# Designing a minibinder against a DUF2190 family protein

The target, a DUF2190 family protein from Alphaproteobacteria: MKTYVQPGERITVTAAAAASAGDGVLIGNLFGVAFGDAEIGDSLTLATTGVYTMPKVSTDAFTVGAVAFWDDSNGVVTTDDDTGSNARIGLAVTAAGNPSASVNVRLDG

The starting design, a 64-residue helical minibinder: SSLYKKAAKLLALLHAIARPGSPEVRERAGRIVEAVERNEDSEKILDRLYAEAKRIVRENFPDQ

Here is the predicted structure of the unmutated complex.
């Protein structure tokens, strides 16, 4: 019986929306950083692991270990799960105060 | 600002491609990271660096 398919650090998906290289891309609860530009229907490779400096809601304050949610409409990390509407994408690995522009997030993968 | 988001997107791309990349790709990506850090306030330079990062992808990850 075969249960291993691939490492999972990079996942190729069918793009559900236009994306530019380096974008945070969310498909359902799968989140990653786009390797390249894609139109709807294109194959798109996402980096799903690692620590990335991500733009955040300026007034949100993160402590190390805080859950990072993705506001897909605005393309930023937030502390607000928005009643389940914002997907969890990882954990903050640095503190980022109010105000500040970014937070370092380790992606859940 | 949008300039900050542009720099963040470029840095995210560089980190994403450096990890699976050859030593040459990692060295090129590292040089671009340093250039971003020196030029965070210049949209013209960031646009040029972003174009270079995308060339690295085309040359080294062609199925992307």
């Amino acid at each position: 019986m075969k249960t291993y398919v691939q490492p999972g650090e990079r996942i190729t998906v069918t793009a559900a929306a236009a994306a530019s290289a380096g974008d945070g891309v969310l498909i359902g609860n799968l989140f990653g950083v786009a390797f390249g530009d894609a139109e709807i229907g294109d194959s798109l490779t996402l980096a799903t692991t690692g620590v990335y400096t991500m733009p955040k809601v300026s007034t949100d304050a993160f402590t190390v270990g805080a859950v990072a949610f993705w506001d897909d409409s605005n393309g930023v990390v937030t502390t607000d799960d928005d009643t389940g509407s914002n997907a969890r994408i990882g954990l903050a690995v640095t503190a980022a105060g109010n105000p500040s522009a970014s937070v370092n997030v380790r992606l859940d993968g | 600002s949008s300039l900050y988001k542009k720099a963040a997107k470029l840095l995210a791309l560089l980190h994403a491609i450096a990890r699976p990349g050859s030593p040459e790709v990692r060295e090129r990506a590292g040089r671009i990271v340093e250039a971003v850090e020196r030029n965070e306030d210049s949209e013209k330079i960031l646009d040029r660096l972003y174009a270079e990062a995308k060339r690295i992808v085309r040359e080294n990850f062609p199925d992307q």

The site is built mostly from the target's strands and neighboring loops. It offers nonpolar surface at A21, V33, F35, Y52 and P55, along with polar T53 and charged E9, R10, D23 and D37. The binder lays helix 1 across it, while helix 3 and the C-terminal tail approach the region around A21 and F35.

All structures and effects on binding described here are computed, and none has been tested experimentally. Each round is compared with the parent sequence, the best design up to that point.

## Round 1: K9L and A16Q

Both mutations are in helix 1, where K9 lies against the target's A21, G22 and D23, forming a salt bridge with D23, and A16 touches V33. The pair is predicted to be very harmful, and the starting design remains the parent sequence. The variant has no reliable pose. Losing the charge pair or crowding the space at position 16 could each be responsible.

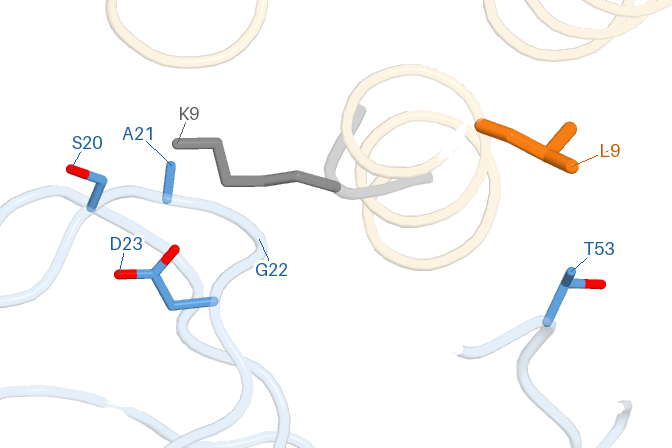
K9L overlaid on the parent's pose near target residues S20, A21, G22 and D23, with the old side chain gray, the new one orange and the target's residues blue. Dashes in these pictures mark polar contacts in a single prediction; the text counts only contacts that most of the models share.

## Round 2: L13F and Q64M

L13 in helix 1 rests on the target's A21 and F35. The terminal Q64 touches F35, G36, L44 and T45, and hydrogen-bonds to T45. These mutations are predicted to be harmful and are dropped. F13 meets A21 and G22 but not F35, while M64 touches R10, F35 and T45 without the hydrogen bonds. The binder's K9 and K54 also leave A21, suggesting that the interface shifts.

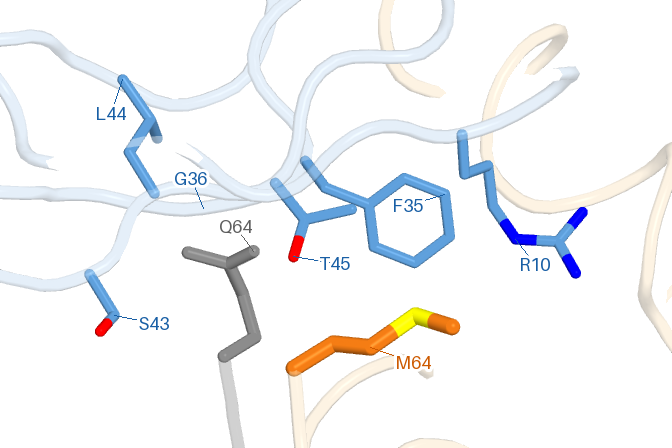
Q64M beside the target's R10, F35, G36 and T45.

## Round 3: H15Q

H15, in helix 1, lies against the target's Y52. Glutamine here is predicted to be helpful and enters the parent sequence. Q15 keeps the Y52 contact and adds hydrogen bonds to the backbone and side chain of T53, which the binder's L11 now also touches. A flexible amide can both donate and accept hydrogen bonds, and probably fits this strand better than the histidine ring does.

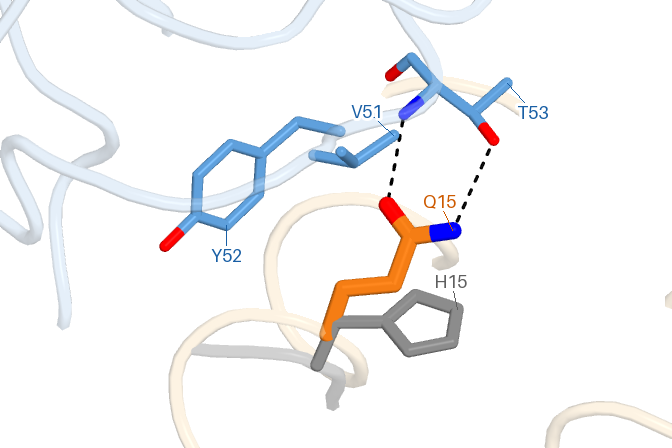
H15Q with the target's V51, Y52 and T53.

## Round 4: L11S, A12W, A16S and P20Q

Along helix 1, L11 touches the target's T53, A12 sits on V33, A16 grazes V33, F35, A47 and Y52, and P20 meets R10. The prediction for this set is very harmful, so it is discarded.

W12 spreads over a broad patch including D23, Y52 and P55, S16 hydrogen-bonds to Y52, and Q20 to R10. However, S11 loses contact, and the binder's Y4, K5 and A8 give up interactions with A101, N74 and P55, respectively. The tryptophan may wedge the start of the helix away.

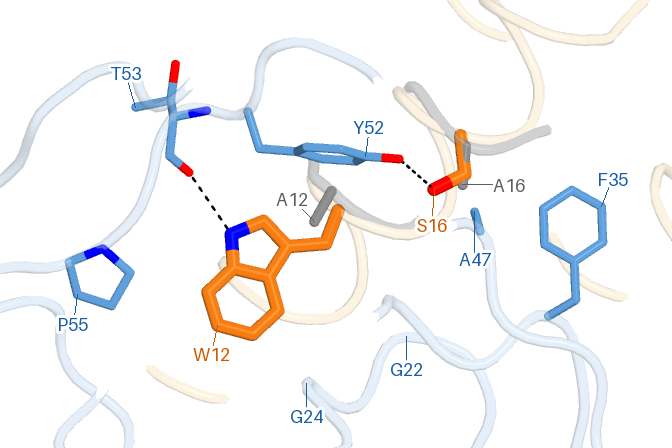
A12W and A16S among the target's G22, F35, Y52 and P55.

## Round 5: A8K, L11F, F61N and Q64T

In helix 1, A8 sits on the target's P55 and L11 on T53. In the tail, F61 and Q64 touch F35, and Q64 hydrogen-bonds to T45. Together the mutations are predicted to be very harmful, and the parent sequence stands. No dependable pose emerges. Lysine may be too large against P55, and asparagine would remove aromatic cover from F35.

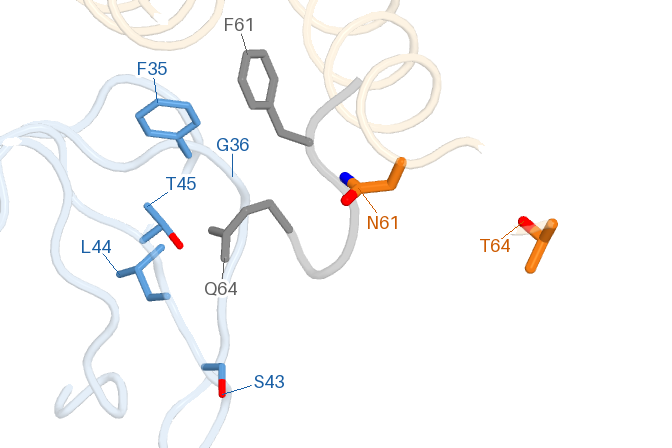
Q64T and F61N overlaid on the parent's pose near the target's F35, G36 and T45.

## Round 6: Q15K, A16G, P20E and Q64S

The binder's Q15 and Q64 hydrogen-bond to the target's T53 and T45, respectively, while A16 grazes the patch around F35 and P20 touches R10. This combination is predicted to be strongly harmful and is set aside. The pose is too uncertain to interpret, but lysine cannot accept hydrogen bonds as glutamine does, and glycine tends to destabilize a helix.

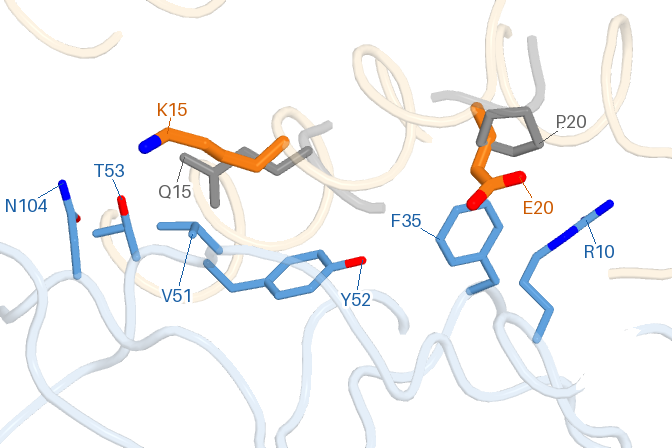
Q15K and P20E with the target's R10, F35, Y52 and T53.

## Round 7: V57L and F61L

V57 in helix 3 just reaches the target's F35, and F61 in the tail rests against it. The two leucines are predicted to be harmful, leaving the parent sequence unchanged. Both contact F35, but the binder's L13 and I17 lose it, and K9 leaves A21. Shape seems to matter around this ring, since equally nonpolar replacements appear to displace helix 1.

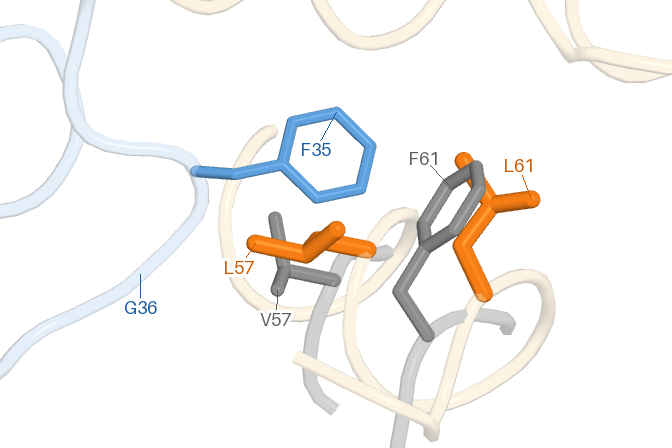
V57L and F61L beside the target's F35 and G36.

## Round 8: L13M, Q15R, K54I and F61Y

The binder's L13 touches the target's A21 and F35, Q15 hydrogen-bonds to T53, and F61 lies on F35. K54, in helix 3, touches A21 and forms a salt bridge with D37. A very harmful effect is predicted, and none of the mutations is kept. Without a credible pose the cause is unclear, although isoleucine cannot form the salt bridge and arginine may fit poorly beside T53.

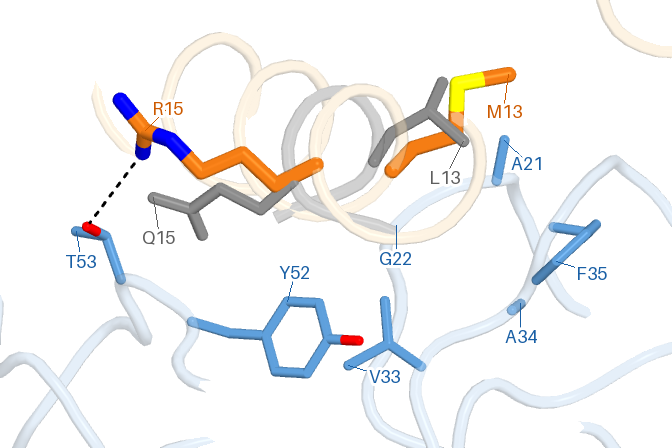
L13M and Q15R near the target's A21, F35, Y52 and T53.

## Round 9: K9R, R19L, P20F and D63E

In helix 1, K9 touches the target's A21, G22 and D23, R19 grazes E9, and P20 meets R10. D63 in the tail has no steady contact. The set is predicted to be helpful, and all four mutations join the parent sequence.

F20 lies across E9, R10, F35 and A47, and R9 runs along S20, A21 and G22. L19 only brushes T49, G50 and Y52, as E63 does T45. The binder's V57 settles on F35 and F61 reaches R10, while I17 leaves F35. The broad phenylalanine contact is a plausible source of the gain, but this round does not isolate it.

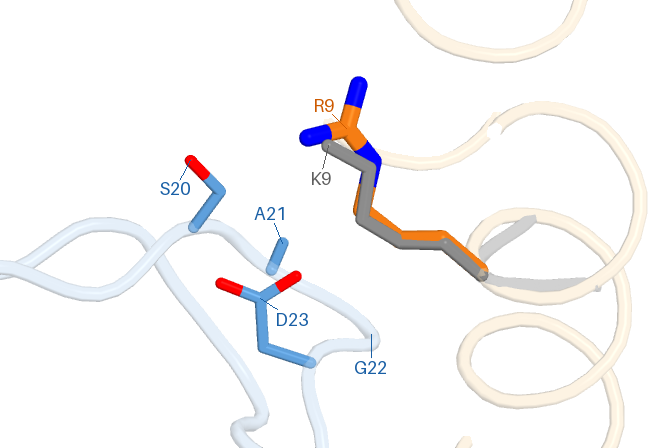
K9R beside the target's S20, A21, G22 and D23.

## Round 10: F20E

The binder's F20 covers the target's E9, R10, F35 and A47. Glutamate is predicted to be very harmful, so phenylalanine stays. E20 forms a salt bridge with R10 and still touches F35, but loses E9 and A47, and the binder's A12 leaves Y52. The charge pair apparently cannot replace the ring's packing, and nearby E9 may repel the carboxylate.

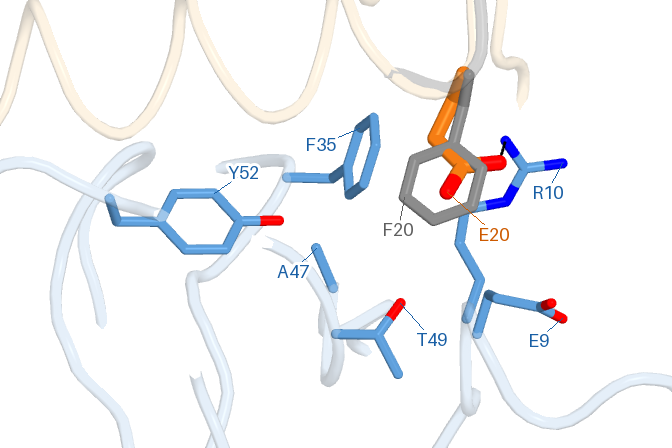
F20E with the target's E9, R10, F35 and A47.

## Round 11: S2N and E40R

S2 and E40 lie in loop regions of the binder, and neither steadily touches the target. The pair is predicted to be helpful and is carried into the parent sequence. N2 and R40 make no steady target contact either, so the contacts do not explain the improvement.

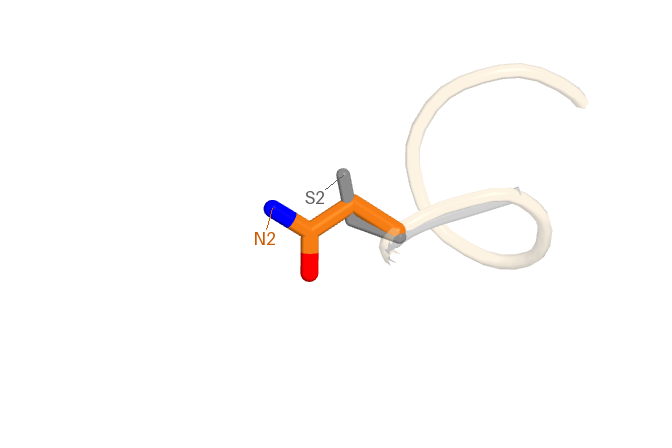
S2N, with no target residue close enough to be drawn.

## Round 12: L19I and F20L

In helix 1, L19 brushes the target's T49, G50 and Y52, and F20 spans E9, R10, F35 and A47. These conservative mutations are predicted to be very harmful and are not retained. I19 rests on Y52, but L20 reaches only R10 and F35. The binder's F61 also loses R10, and A12 trades Y52 for V33. Leucine may be a poor substitute for a flat ring, or the β-branched isoleucine may strain the helix.

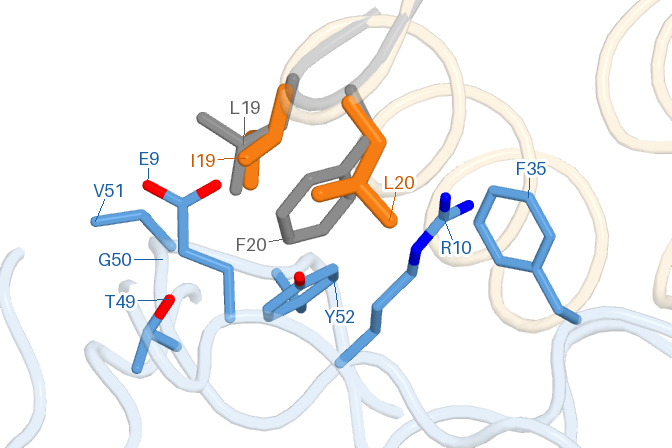
F20L and L19I near the target's E9, R10, F35 and Y52.

## Round 13: R9F, L19Y, F20W and K54L

The binder's R9 touches the target's G22, L19 is close to Y52, F20 covers the patch by R10 and F35, and K54 pairs with D37 beside A21. The result is predicted to be very harmful, and the parent sequence holds. W20 keeps the same partners as F20, F9 touches G22, D23 and P55, and Y19 just reaches E9. L54 merely brushes A21 and D37. The lost salt bridge may contribute, as may the extra aromatic bulk.

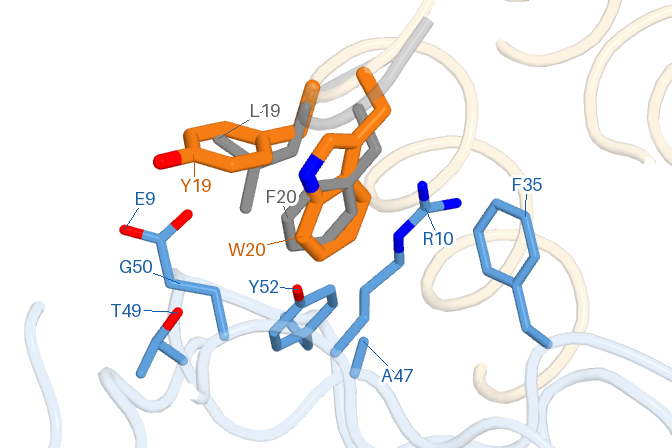
F20W and L19Y among the target's E9, R10, F35, A47 and Y52.

## Round 14: A12G and Q15D

A12 and Q15 in helix 1 both touch the target's Y52, and Q15 hydrogen-bonds to T53. Replacing them is predicted to be strongly harmful, and both are left as they were. D15 preserves the Y52 contact and the T53 hydrogen bonds, while G12 only skims the surface. The binder's Y4 loses P55, and F61 loses R10. Hydrogen bonds alone seem insufficient, perhaps because glycine and aspartate are both poor helix formers and burying a carboxylate is costly.

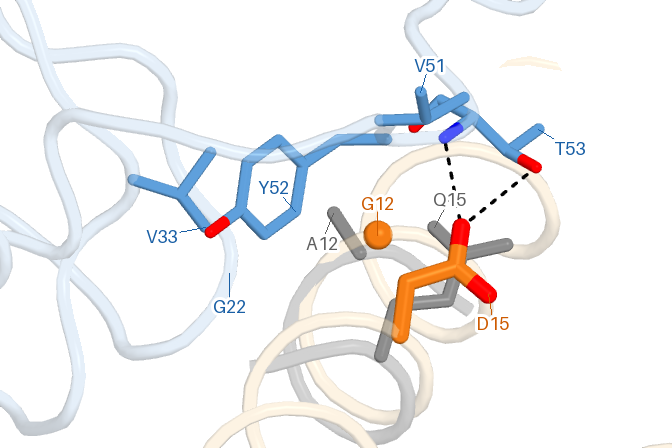
Q15D and A12G with the target's V33, Y52 and T53.

## Round 15: L19M, Y50A, K54M and F61I

The binder's Y50 and K54 both touch the target's A21, with Y50 hydrogen-bonding to its backbone and K54 pairing with D37. L19 brushes T49, G50 and Y52, and F61 touches R10 and F35. The mutations are predicted to be very harmful and are discarded.

A50 loses contact, M54 touches A21 and G36 without a salt bridge, I61 keeps only F35, and M19 rests on T49 and G50. The binder's R9 now pairs with D23, but that apparently does not offset the loss of helix 3's polar anchors.

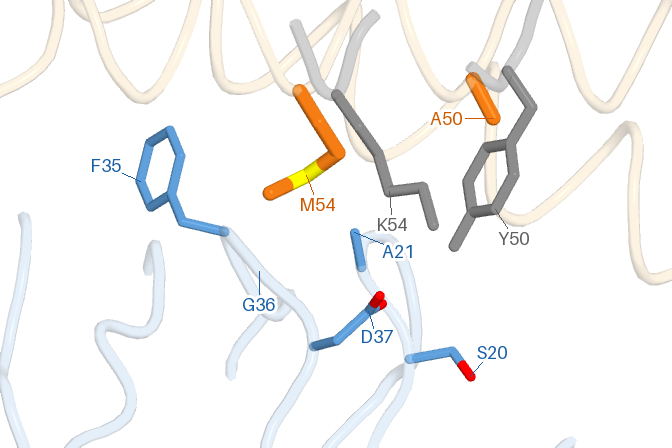
K54M and Y50A near the target's A21, G36 and D37.

## Round 16: Q15G

The binder's Q15 lies on the target's Y52 and hydrogen-bonds to T53. Glycine is predicted to be very harmful, so glutamine remains. G15 hardly reaches Y52, and the hydrogen bonds are gone. This single mutation supports the importance of Q15, though a less stable helix could account for part of the loss.

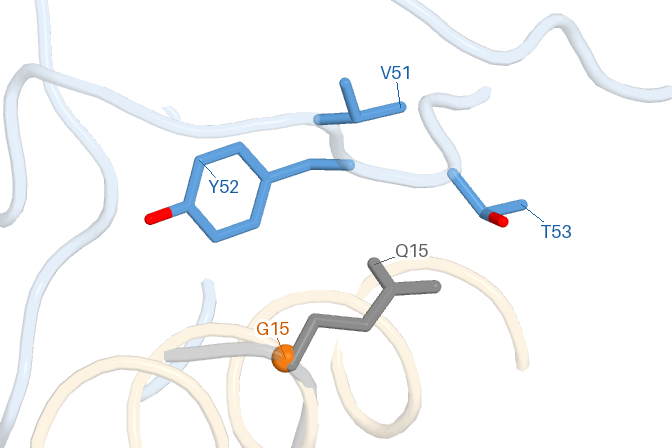
Q15G beside the target's V51, Y52 and T53.

## Round 17: K5Y, L13F, F20L and F61V

The binder's K5 hydrogen-bonds to the backbone of the target's N74, while L13, F20 and F61 surround F35, with the last two also touching R10. The prediction is again very harmful, and the parent sequence is kept.

Y5 trades the hydrogen bond for contact with P55 and V76, F13 touches A21, G22 and F35, and V61 loses the target. L20 retains all of F20's partners here, so lost reach at that position cannot explain the result. The missing F61 ring and N74 hydrogen bond are plausible contributors.

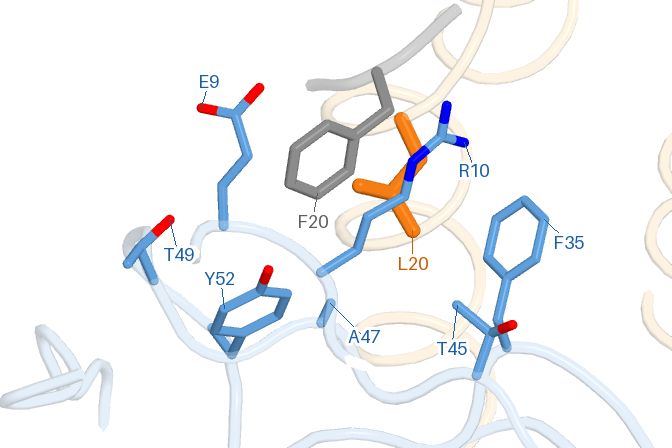
F20L with the target's E9, R10, F35 and A47.

## What this target wants from a binder

The best design overall comes from round 11: SNLYKKAARLLALLQAIALFGSPEVRERAGRIVEAVERNRDSEKILDRLYAEAKRIVRENFPEQ

It carries S2N, K9R, H15Q, R19L, P20F, E40R and D63E, and is predicted to bind far better than the starting design, with a confidently modeled interface.

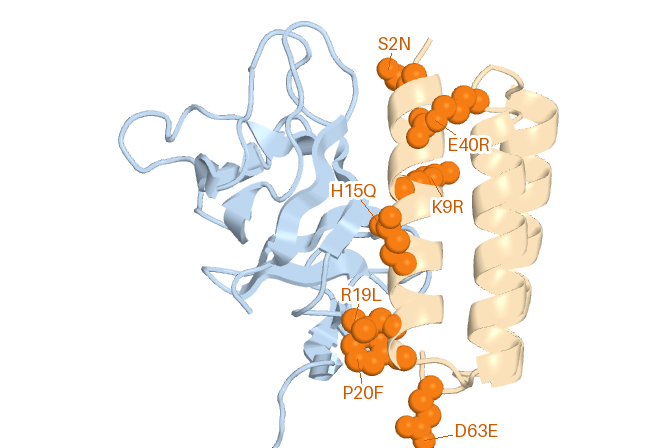
The final complex, with the target pale blue, the binder pale orange and side chains that differ from the start as orange spheres.

The predictions favor two features most directly, each supported by single mutations. One is glutamine at binder position 15, lying on the target's Y52 and hydrogen-bonding to T53. The other is phenylalanine at position 20, covering E9, R10, F35 and A47, where it far outperforms glutamate.

The remaining preferences are less certain because they rest on combined mutations and modeled contacts. The target's F35 appears best enclosed by the binder's L13, A16, V57 and F61, together with F20. Alanines at binder positions 8 and 12 let helix 1 lie close to P55 and Y52, with Y4 on P55 and A101, L11 on T53, and a long basic residue at position 9 by G22. Polar anchors run from the binder's K5 to the N74 backbone, Y50 to the A21 backbone and K54 to D37.

The predictions argue against glycine in helix 1, bulky residues at the alanine positions, charge at 15, glutamate at 20, smaller side chains at 61 and nonpolar replacements for K54. A new contact or salt bridge is not enough if the packing around it suffers.